# Minibinder design review: a DUF3833 domain-containing protein

The target is a DUF3833 domain-containing protein from an unclassified Bosea.

Target sequence: MKADDFSGMLPAFQPRDFFTGRMVGWAMLEGPLGGLKRRASLRAAGRELPDGAFAFSEMWTFDDGQVDELRWLIKPVGGGKFEGSEPSLDGTAEGSASGCAFHWVYTRNVPGRDGETTKLNFDDWFFRIDESGTMVKGTAGRLGLPFLTAVVTYQKL

Starting binder: DKEADEVMKSFDDESKQAIRDNIDDPKKVLKLVAKIYEKKKKEGKLSSKDAEKFEKLYEKLFKKL

Predicted starting complex, target first:
């Protein structure tokens, strides 16, 4: 998928609209060979800070009992581009909006059930569907090799 | 572990040789495991238990990258 594929598609994904307020969500995760591995429910909340950045938190509750929390700081860096940080990242996250889509790329040390982390490169595509709904297709892997695929929905409250 | 060894023992001779030939390249080994999985799936020779064992083998090898 490329940003130009979504240019001009409506409703536009507007980072402020997505990264502020409260949402709930649901996710399905596939393993590296396509088997259904996990499902999750999500709660998310965000606010705009005085400097124009967004503080955006997510709580993932997996059906196997694991809980994972992400605490994002996301800021515009000009030219329709964004950078982000989160305590579990290796480096910075980067992204841009185009039409209905938002592309978000980062490397994260993902916590597992066994207390170990797995370093994964994430490539996430958000698609605004309507006023309250956004779907995400995320792929994660390393060195060009897949490890998981996620389908996520978010619903504005 | 035992499940990973079991899956690898089930590979045909051509597949075992391809893995041996590439044992020092973890990326190629992972790609070969995925290819063997897809072949067995297409041929209808992949039980749910076997599919799970393939995923565990892949994940184990992946974490050594």
């Amino acid at each position: 998928m490329k940003a130009d594929d979504f240019s001009g598609m409506l409703p536009a994904f507007q980072p402020r609209d997505f990264f502020t307020g409260r949402m709930v969500g649901w996710a399905m995760l596939e393993g590296p060979l396509g088997g259904l591995k996990r499902r999750a429910s999500l709660r998310a909340a965000g606010r705009e800070l005085p400097d124009g950045a967004f503080a955006f938190s997510e709580m993932w509750t997996f059906d196997d009992g694991q809980v994972d929390e992400l605490r994002w700081l996301i800021k515009p860096v000009g030219g329709g581009k964004f950078e982000g940080s989160e305590p579990s990242l290796d480096g910075t996250a980067e992204g841009s909006a185009s039409g209905c889509a938002f592309h978000w790329v980062y490397t994260r040390n993902v916590p597992g059930r066994d207390g170990e982390t797995t370093k994964l490169n994430f490539d996430d595509w958000f698609f605004r569907i309507d006023e309250s709904g956004t779907m995400v297709k995320g792929t994660a892997g390393r060195l060009g090799l897949p490890f998981l695929t996620a389908v996520v929905t978010y619903q504005k409250l | 572990d035992k499940e990973a060894d079991e899956v690898m023992k089930s590979f045909d001779d051509e597949s075992k040789q391809a893995i041996r030939d590439n044992i020092d390249d973890p990326k190629k080994v992972l790609k070969l495991v995925a290819k063997i999985y897809e072949k067995k799936k297409k041929e209808g020779k992949l039980s749910s238990k076997d599919a799970e064992k393939f995923e565990k083998l892949y994940e184990k090898l992946f974490k050594k990258l």

Every structure and binding outcome here is a computed prediction, and none has been measured in an assay.

## Helix 3 and the hydrophobic contacts

The first candidate carries K27A and L30Q, and its predicted grip on the target is far looser than the starting binder's. In the starting design, Lys27 on helix 3 hydrogen-bonds to the backbone of target Leu143 and lies against target Leu143 and Leu145, while binder Leu30 also meets Leu145. Alanine lacks lysine's reach, and glutamine brings a polar amide to a greasy surface. Either could be costly, but the candidate cannot be placed reliably on the target. The starting design remains the current lead.

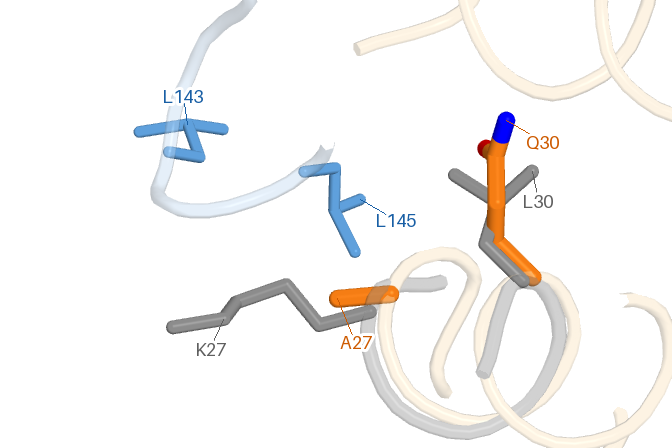
K27A and L30Q beside target Leu143 and Leu145, with old side chains in gray, new ones in orange and target residues in blue. Only one of the repeated predictions is pictured each time, with dashes for its possible hydrogen bonds; the text follows the consensus of the predictions, so the two can differ.

Provided A34K and F62L are present, the binder's hold is expected to loosen sharply. Binder Ala34 only grazes target Leu33, but Phe62, on helix 4, nestles among target Thr118, Leu120, Gly141, Arg142, Leu145 and Phe147. Leucine probably fills that hollow less well than an aromatic ring, though the added lysine may share the blame. No dependable complex emerges, and both mutations are dropped.

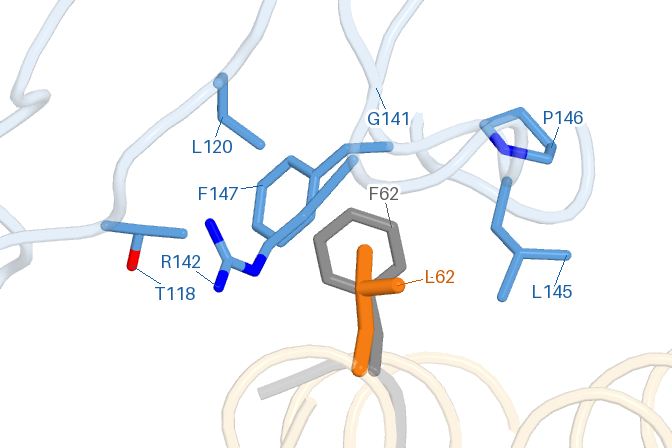
F62L among target Thr118, Leu120, Gly141, Arg142, Leu145, Pro146 and Phe147.

Grafting A34L and E55Q onto the current lead leaves its predicted grip about the same. Binder Leu34 brushes target Leu33 just as alanine does. Binder Glu55, on helix 4, hydrogen-bonds to the backbone of the target loop at Leu33, Gly34 and Gly35, and forms a salt bridge with target Lys37. Neutral Gln55 only skims this region, and binder Tyr58 and Glu59 lose contact with target Leu33 and Pro32, respectively. The contacts do not explain why these losses cost so little. Neither mutation is kept.

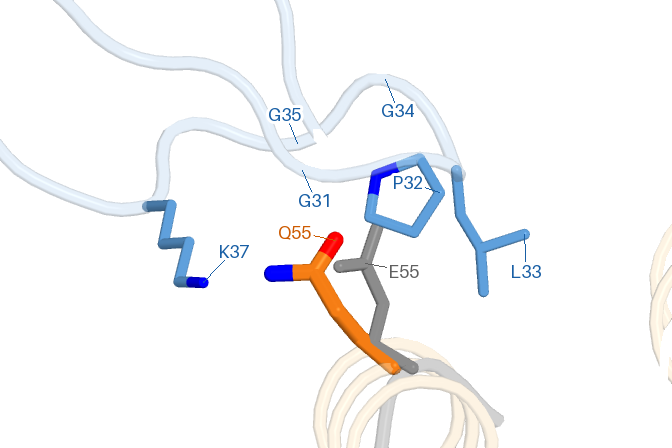
E55Q beside the target loop from Gly31 to Gly35 and target Lys37.

For K31D with E59R, the prediction is that binding is down. Binder Lys31 rests against target Leu145, which the shorter aspartate does not reach, and binder Lys27 stops leaning on target Leu143. On helix 4, Glu59 touches target Pro32 and Phe147, whereas Arg59 keeps Phe147 and trades Pro32 for Leu36. A positive charge near target Lys37 may also be unwelcome. The current lead stands.

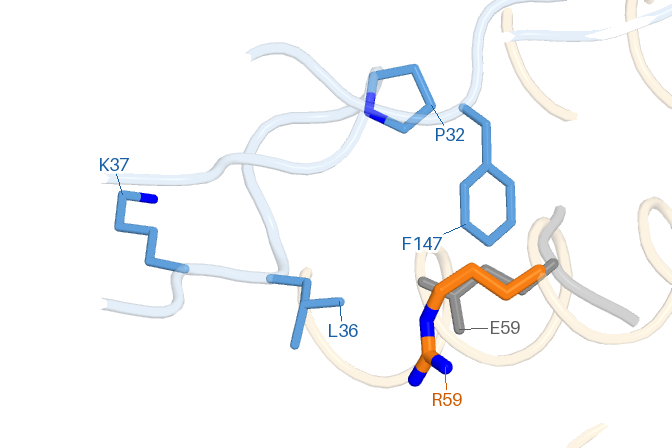
E59R with target Pro32, Leu36, Lys37 and Phe147.

## Around the target's Gly31–Gly35 loop

With Y37K and E55L introduced, predicted affinity falls steeply. In the current lead, binder Tyr37 on helix 3 covers target Leu33, and binder Glu55 engages the backbone of the same loop. Lysine replaces a broad ring with a flexible, charged chain, and leucine's side chain can form neither hydrogen bonds nor a salt bridge. Both holds on the loop are plausibly weakened, but the binder's position is too uncertain to tell. The pair is set aside.

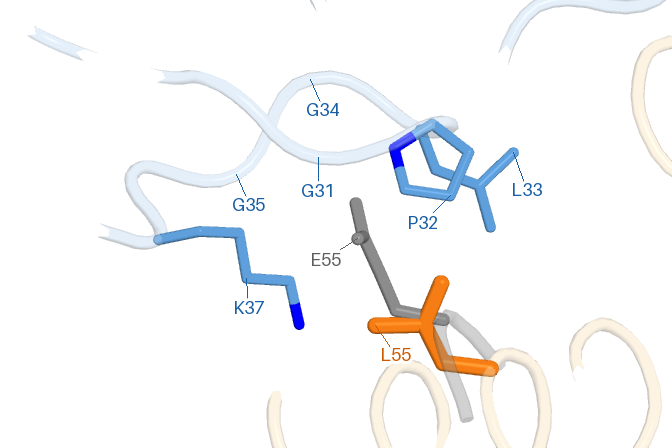
E55L, laid onto the earlier design's pose, beside target Gly31 to Gly35 and Lys37.

In this binder, Y37E and E55D greatly reduce predicted binding. Aspartate keeps the charge of binder Glu55 but is one carbon shorter, so it may fall short of the target's loop backbone. Glutamate at binder position 37 puts a charge where a ring sits against target Leu33. Again there is no trustworthy pose, and keeping an acid at position 55 is not enough to rescue the pair. Neither carries forward.

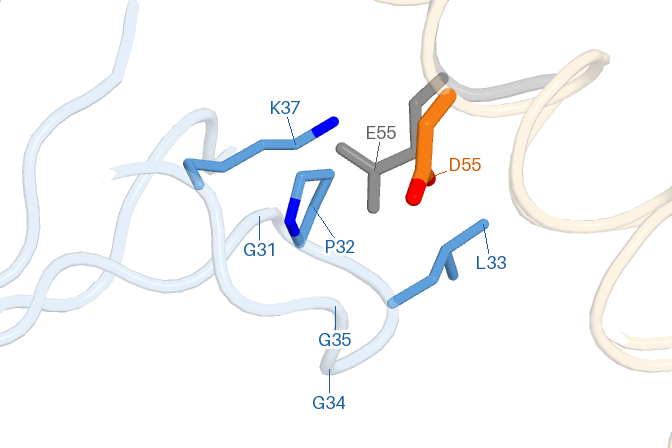
E55D beside target Gly31 to Gly35 and Lys37.

## Along the target's Leu143–Phe147 stretch

The K27H and K63A candidate has a modelled grip no tighter or looser than the current lead's. Binder His27 reproduces lysine's hydrogen bond to the backbone of target Leu143 and its contacts with target Leu143 and Leu145, suggesting that this site needs a donor with some bulk more than a lysine specifically. Binder Ala63 gives up only the faint contact of Lys63 with target Thr118 and Phe147. The current lead is unchanged.

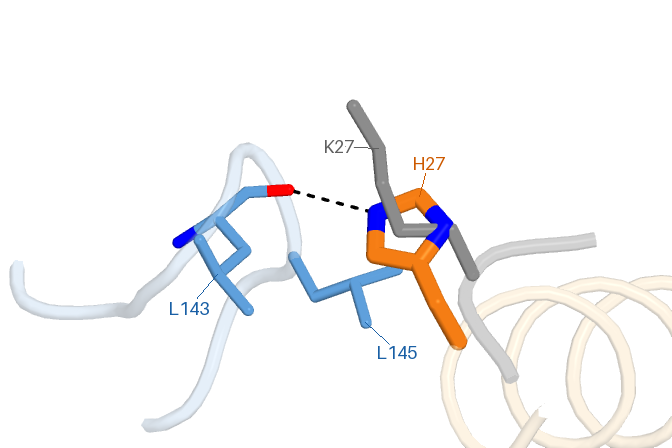
K27H with target Leu143 and Leu145.

Provided K31E and V33I are present, the binder's hold is predicted to tighten. Binder Glu31 touches target Leu145 more lightly than lysine does, binder Lys27 loses its side-on contact with target Leu143, and neither valine nor isoleucine at binder position 33 consistently meets the target. The contacts therefore do not account for the gain. Isoleucine might fill the binder's interior better, or glutamate might balance lysine-rich helix 3, but neither is tested alone. This candidate becomes the current lead.

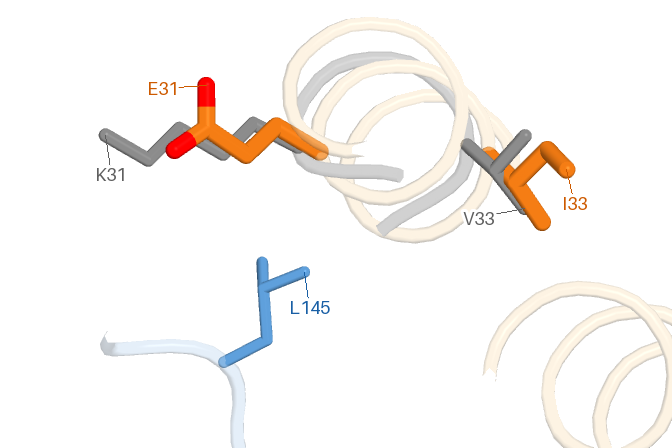
K31E and V33I, shown with target Leu145.

## Helix 4 and its neighbours on helix 3

Grafting E55T and Y58I onto the current lead loosens its predicted grip considerably. Binder Thr55 touches only target Pro32, giving up glutamate's hydrogen bonds to the loop and its salt bridge with target Lys37. Binder Ile58 keeps tyrosine's contacts with target Pro32 and Leu33 but cannot hydrogen-bond to the backbone of target Pro146. New contacts elsewhere, including a salt bridge from binder Lys63 to target Glu116, do not compensate. The lost polar anchoring is the likely cause, and both mutations are rejected.

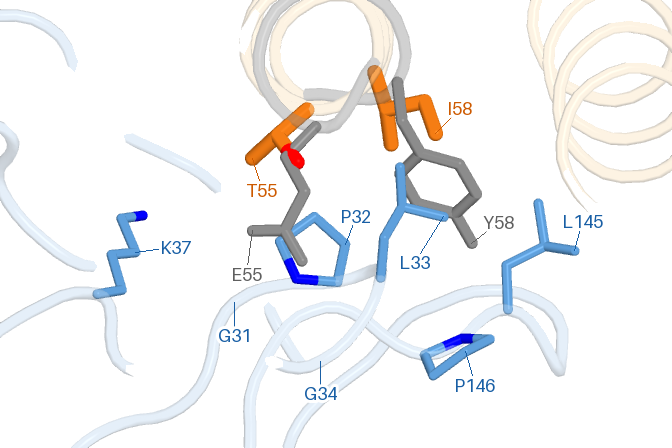
E55T and Y58I with target Gly31 to Gly34, Lys37, Leu145 and Pro146.

The computed call for E59D with L65V is that binding is down. In the current lead, binder Glu59 pairs with target Lys37 and touches target Pro32 and Phe147. Aspartate retains the salt bridge and Phe147 but misses Pro32, while binder Glu55 slips off target Gly31. At the binder's C-terminus, Val65 preserves the backbone hydrogen bond to target Arg142 and the contact with target Leu143, and adds Leu145. Thinner coverage of the loop may explain the decline, though valine cannot be cleared. Neither is adopted.

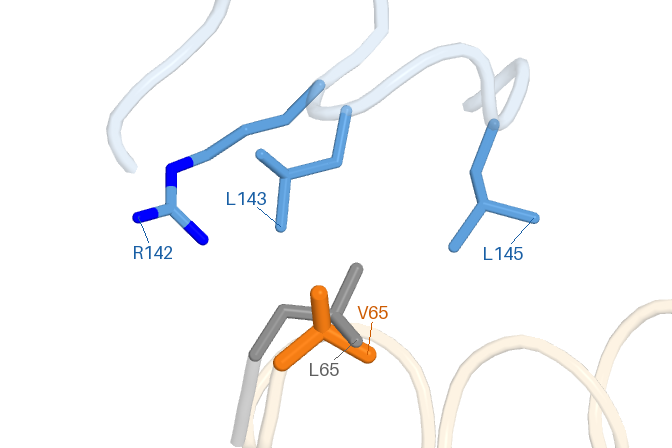
L65V with target Arg142, Leu143 and Leu145.

With A34I and Y37F introduced, predicted affinity rises. Where binder Ala34 merely grazes target Leu33, Ile34 sits against target Pro146, and binder Phe37 still covers target Leu33 without tyrosine's hydroxyl. Binder Glu55 gains contact with target Pro32, and binder Tyr58 shifts from target Leu33 toward Pro146, although binder Leu65 loses its backbone hydrogen bond to target Arg142. A snugger nonpolar fit around the prolines is a reasonable reading, with the credit belonging to the pair. Both mutations enter the current lead.

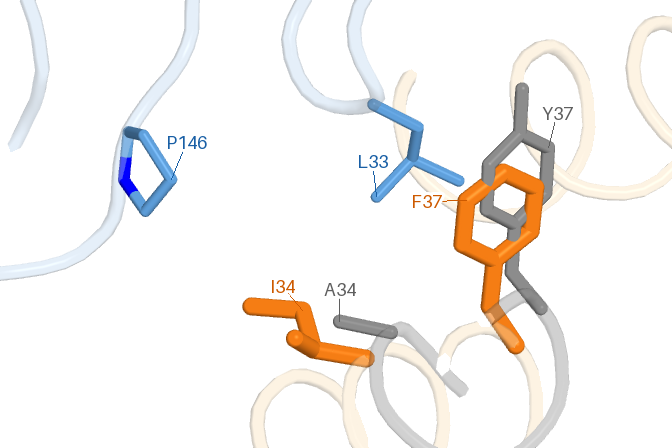
Y37F and A34I with target Leu33 and Pro146.

In this binder, L30F and E55H reduce predicted binding severely. Phenylalanine may crowd the spot where binder Leu30 meets target Leu145. Histidine has neither the shape nor the negative charge with which binder Glu55 engages the target's loop backbone and Lys37. The candidate finds no credible placement, so both explanations remain guesses and the current lead stays.

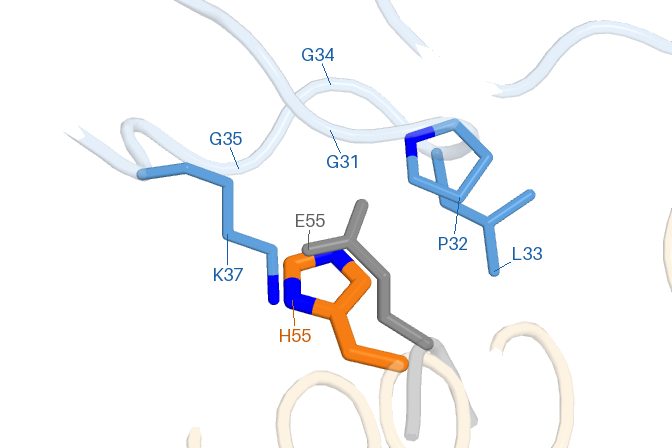
E55H, laid onto the earlier design's pose, beside target Gly31 to Gly35 and Lys37.

## The aromatic contacts and the binder's fold

The F37Y and F62E candidate's predicted grip is much looser than the current lead's. Tyrosine at binder position 37 already sits against target Leu33 in earlier leads, which makes F62E the stronger suspect. It puts a carboxylate into the hollow lined by target Leu120, Leu145 and Phe147, where shedding water should be costly even with target Arg142 nearby. The complex is too uncertain to inspect, and both mutations are discarded.

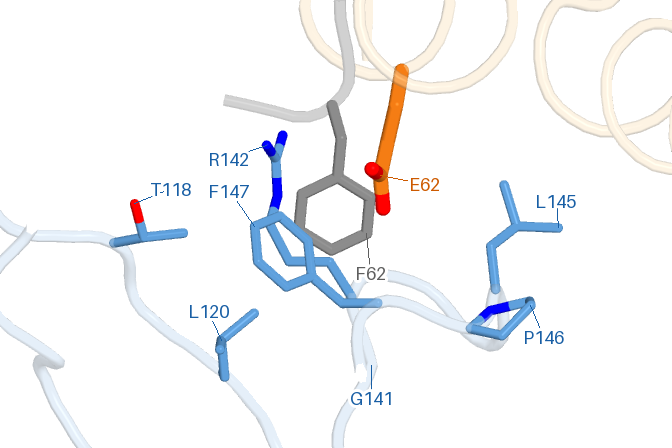
F62E among target Thr118, Leu120, Gly141, Arg142, Leu145, Pro146 and Phe147.

Provided F37L and Y58W are present, the binder's hold is expected to loosen greatly. Binder Leu37 still touches target Leu33. Binder Trp58 keeps the hydrogen bond to the backbone of target Pro146 and the contact with Pro32, but leans on Leu145 instead of Pro146. Along helix 4, Glu55 loses its hydrogen bond to target Gly34, Glu59 leaves target Pro32, and Lys63 leaves target Phe147. The larger ring may displace the helix, while leucine may cover Leu33 less fully. The current lead is retained.

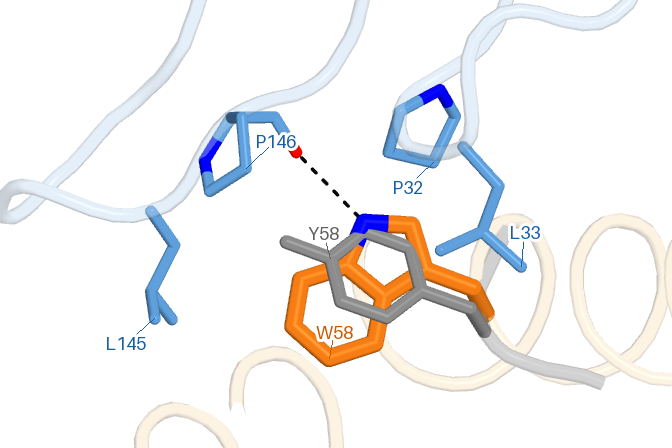
Y58W with target Pro32, Leu33, Leu145 and Pro146.

Grafting I34Y and F62L onto the current lead loosens its modelled grip. Binder Tyr34 keeps contact with target Pro146, adds target Pro32 and Leu33, and hydrogen-bonds to the Pro32 backbone. However, binder Leu62 no longer reaches target Leu120 or Gly141, binder Glu55 loses its hydrogen bond to target Leu33, and binder Lys27 leaves target Leu145. The gains at position 34 and elsewhere apparently cannot offset an underfilled hollow and a disturbed hold on the loop. Neither mutation is kept.

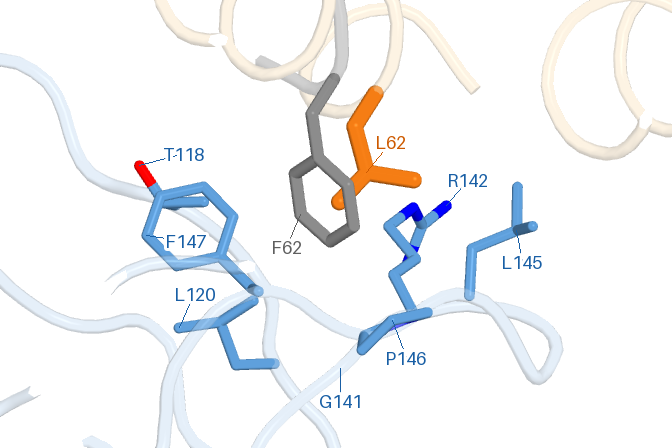
F62L in the company of target Thr118, Leu120, Gly141, Arg142, Leu145, Pro146 and Phe147.

For E3L with F11M, the prediction is that binding is up. Binder position 3 lies in helix 1 and position 11 in a loop, and neither makes lasting contact with the target before or after mutation. The interface offers no explanation, although an effect on the binder's own fold is possible. The candidate becomes the current lead, with both mutations.

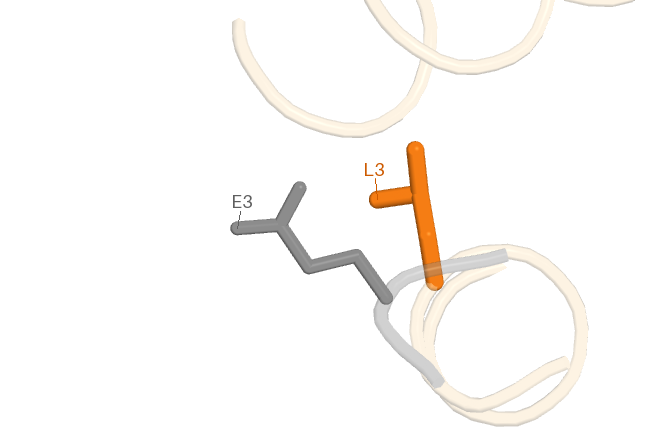
E3L, with no target residue close enough to be drawn.

With I34K and F62Y introduced, predicted affinity falls sharply. Binder Tyr62 keeps most of phenylalanine's contacts, trades target Thr118 for Pro146, and hydrogen-bonds to the backbone of target Arg142 and Leu145. Binder Lys34 touches target Leu33 and Pro146, while binder Tyr58 loses its close fit against Pro146. The contacts alone look favorable and do not explain so large a drop. Burying a hydroxyl or placing a charge beside nonpolar residues may cost more than the new bonds return. The pair is not adopted.

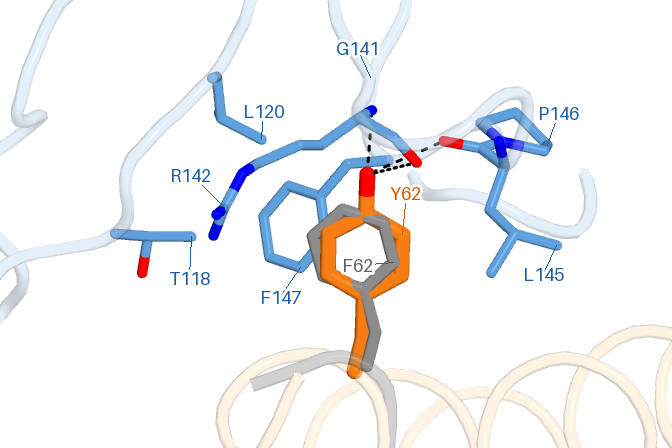
F62Y among target Thr118, Leu120, Gly141, Arg142, Leu145, Pro146 and Phe147.

## What this target wants from a binder

The best design carries E3L, F11M, K31E, V33I, A34I and Y37F. Its predicted binding is far better than the starting binder's, and its interface is modelled with confidence.

Final binder: DKLADEVMKSMDDESKQAIRDNIDDPKKVLELIIKIFEKKKKEGKLSSKDAEKFEKLYEKLFKKL

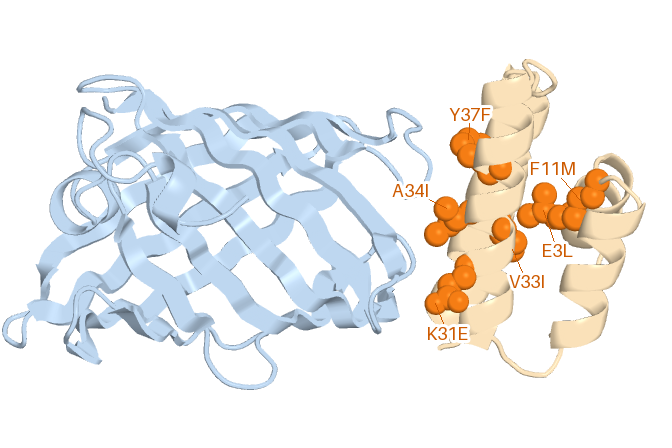
The final complex, with the target in pale blue, the binder in pale orange and the side chains that differ from the start as orange spheres.

Because every candidate changes two residues, preferences at single positions are inferences. On binder helix 4, the predictions favor phenylalanine at position 62, filling the hollow around target Leu120, Leu145 and Phe147. They favor glutamate at 55, reaching the backbone of target Leu33 to Gly35 and the charge of target Lys37. Only glutamine, with similar length and a polar tip, appears in a candidate that holds level. Tyrosine at 58 suits target Pro32 and Pro146, and glutamate at 59 spans target Pro32, Lys37 and Phe147.

On helix 3, the predictions favor a hydrogen-bond donor such as lysine or histidine at 27 for the backbone of target Leu143, leucine at 30 against target Leu145, isoleucine at 34 against target Pro146, and an aromatic ring at 37 over target Leu33. Binder Leu65 adds contact with target Leu143. Leu3, Met11, Glu31 and Ile33 in the binder are worth retaining, although they have little or no direct contact.

The predictions argue against charges at binder positions 34, 37 and 62, shorter side chains at 55 and 59, and replacing Tyr58 or Phe62 even with close relatives. They reward a close nonpolar fit with the existing backbone hydrogen bonds intact more consistently than they reward extra contacts.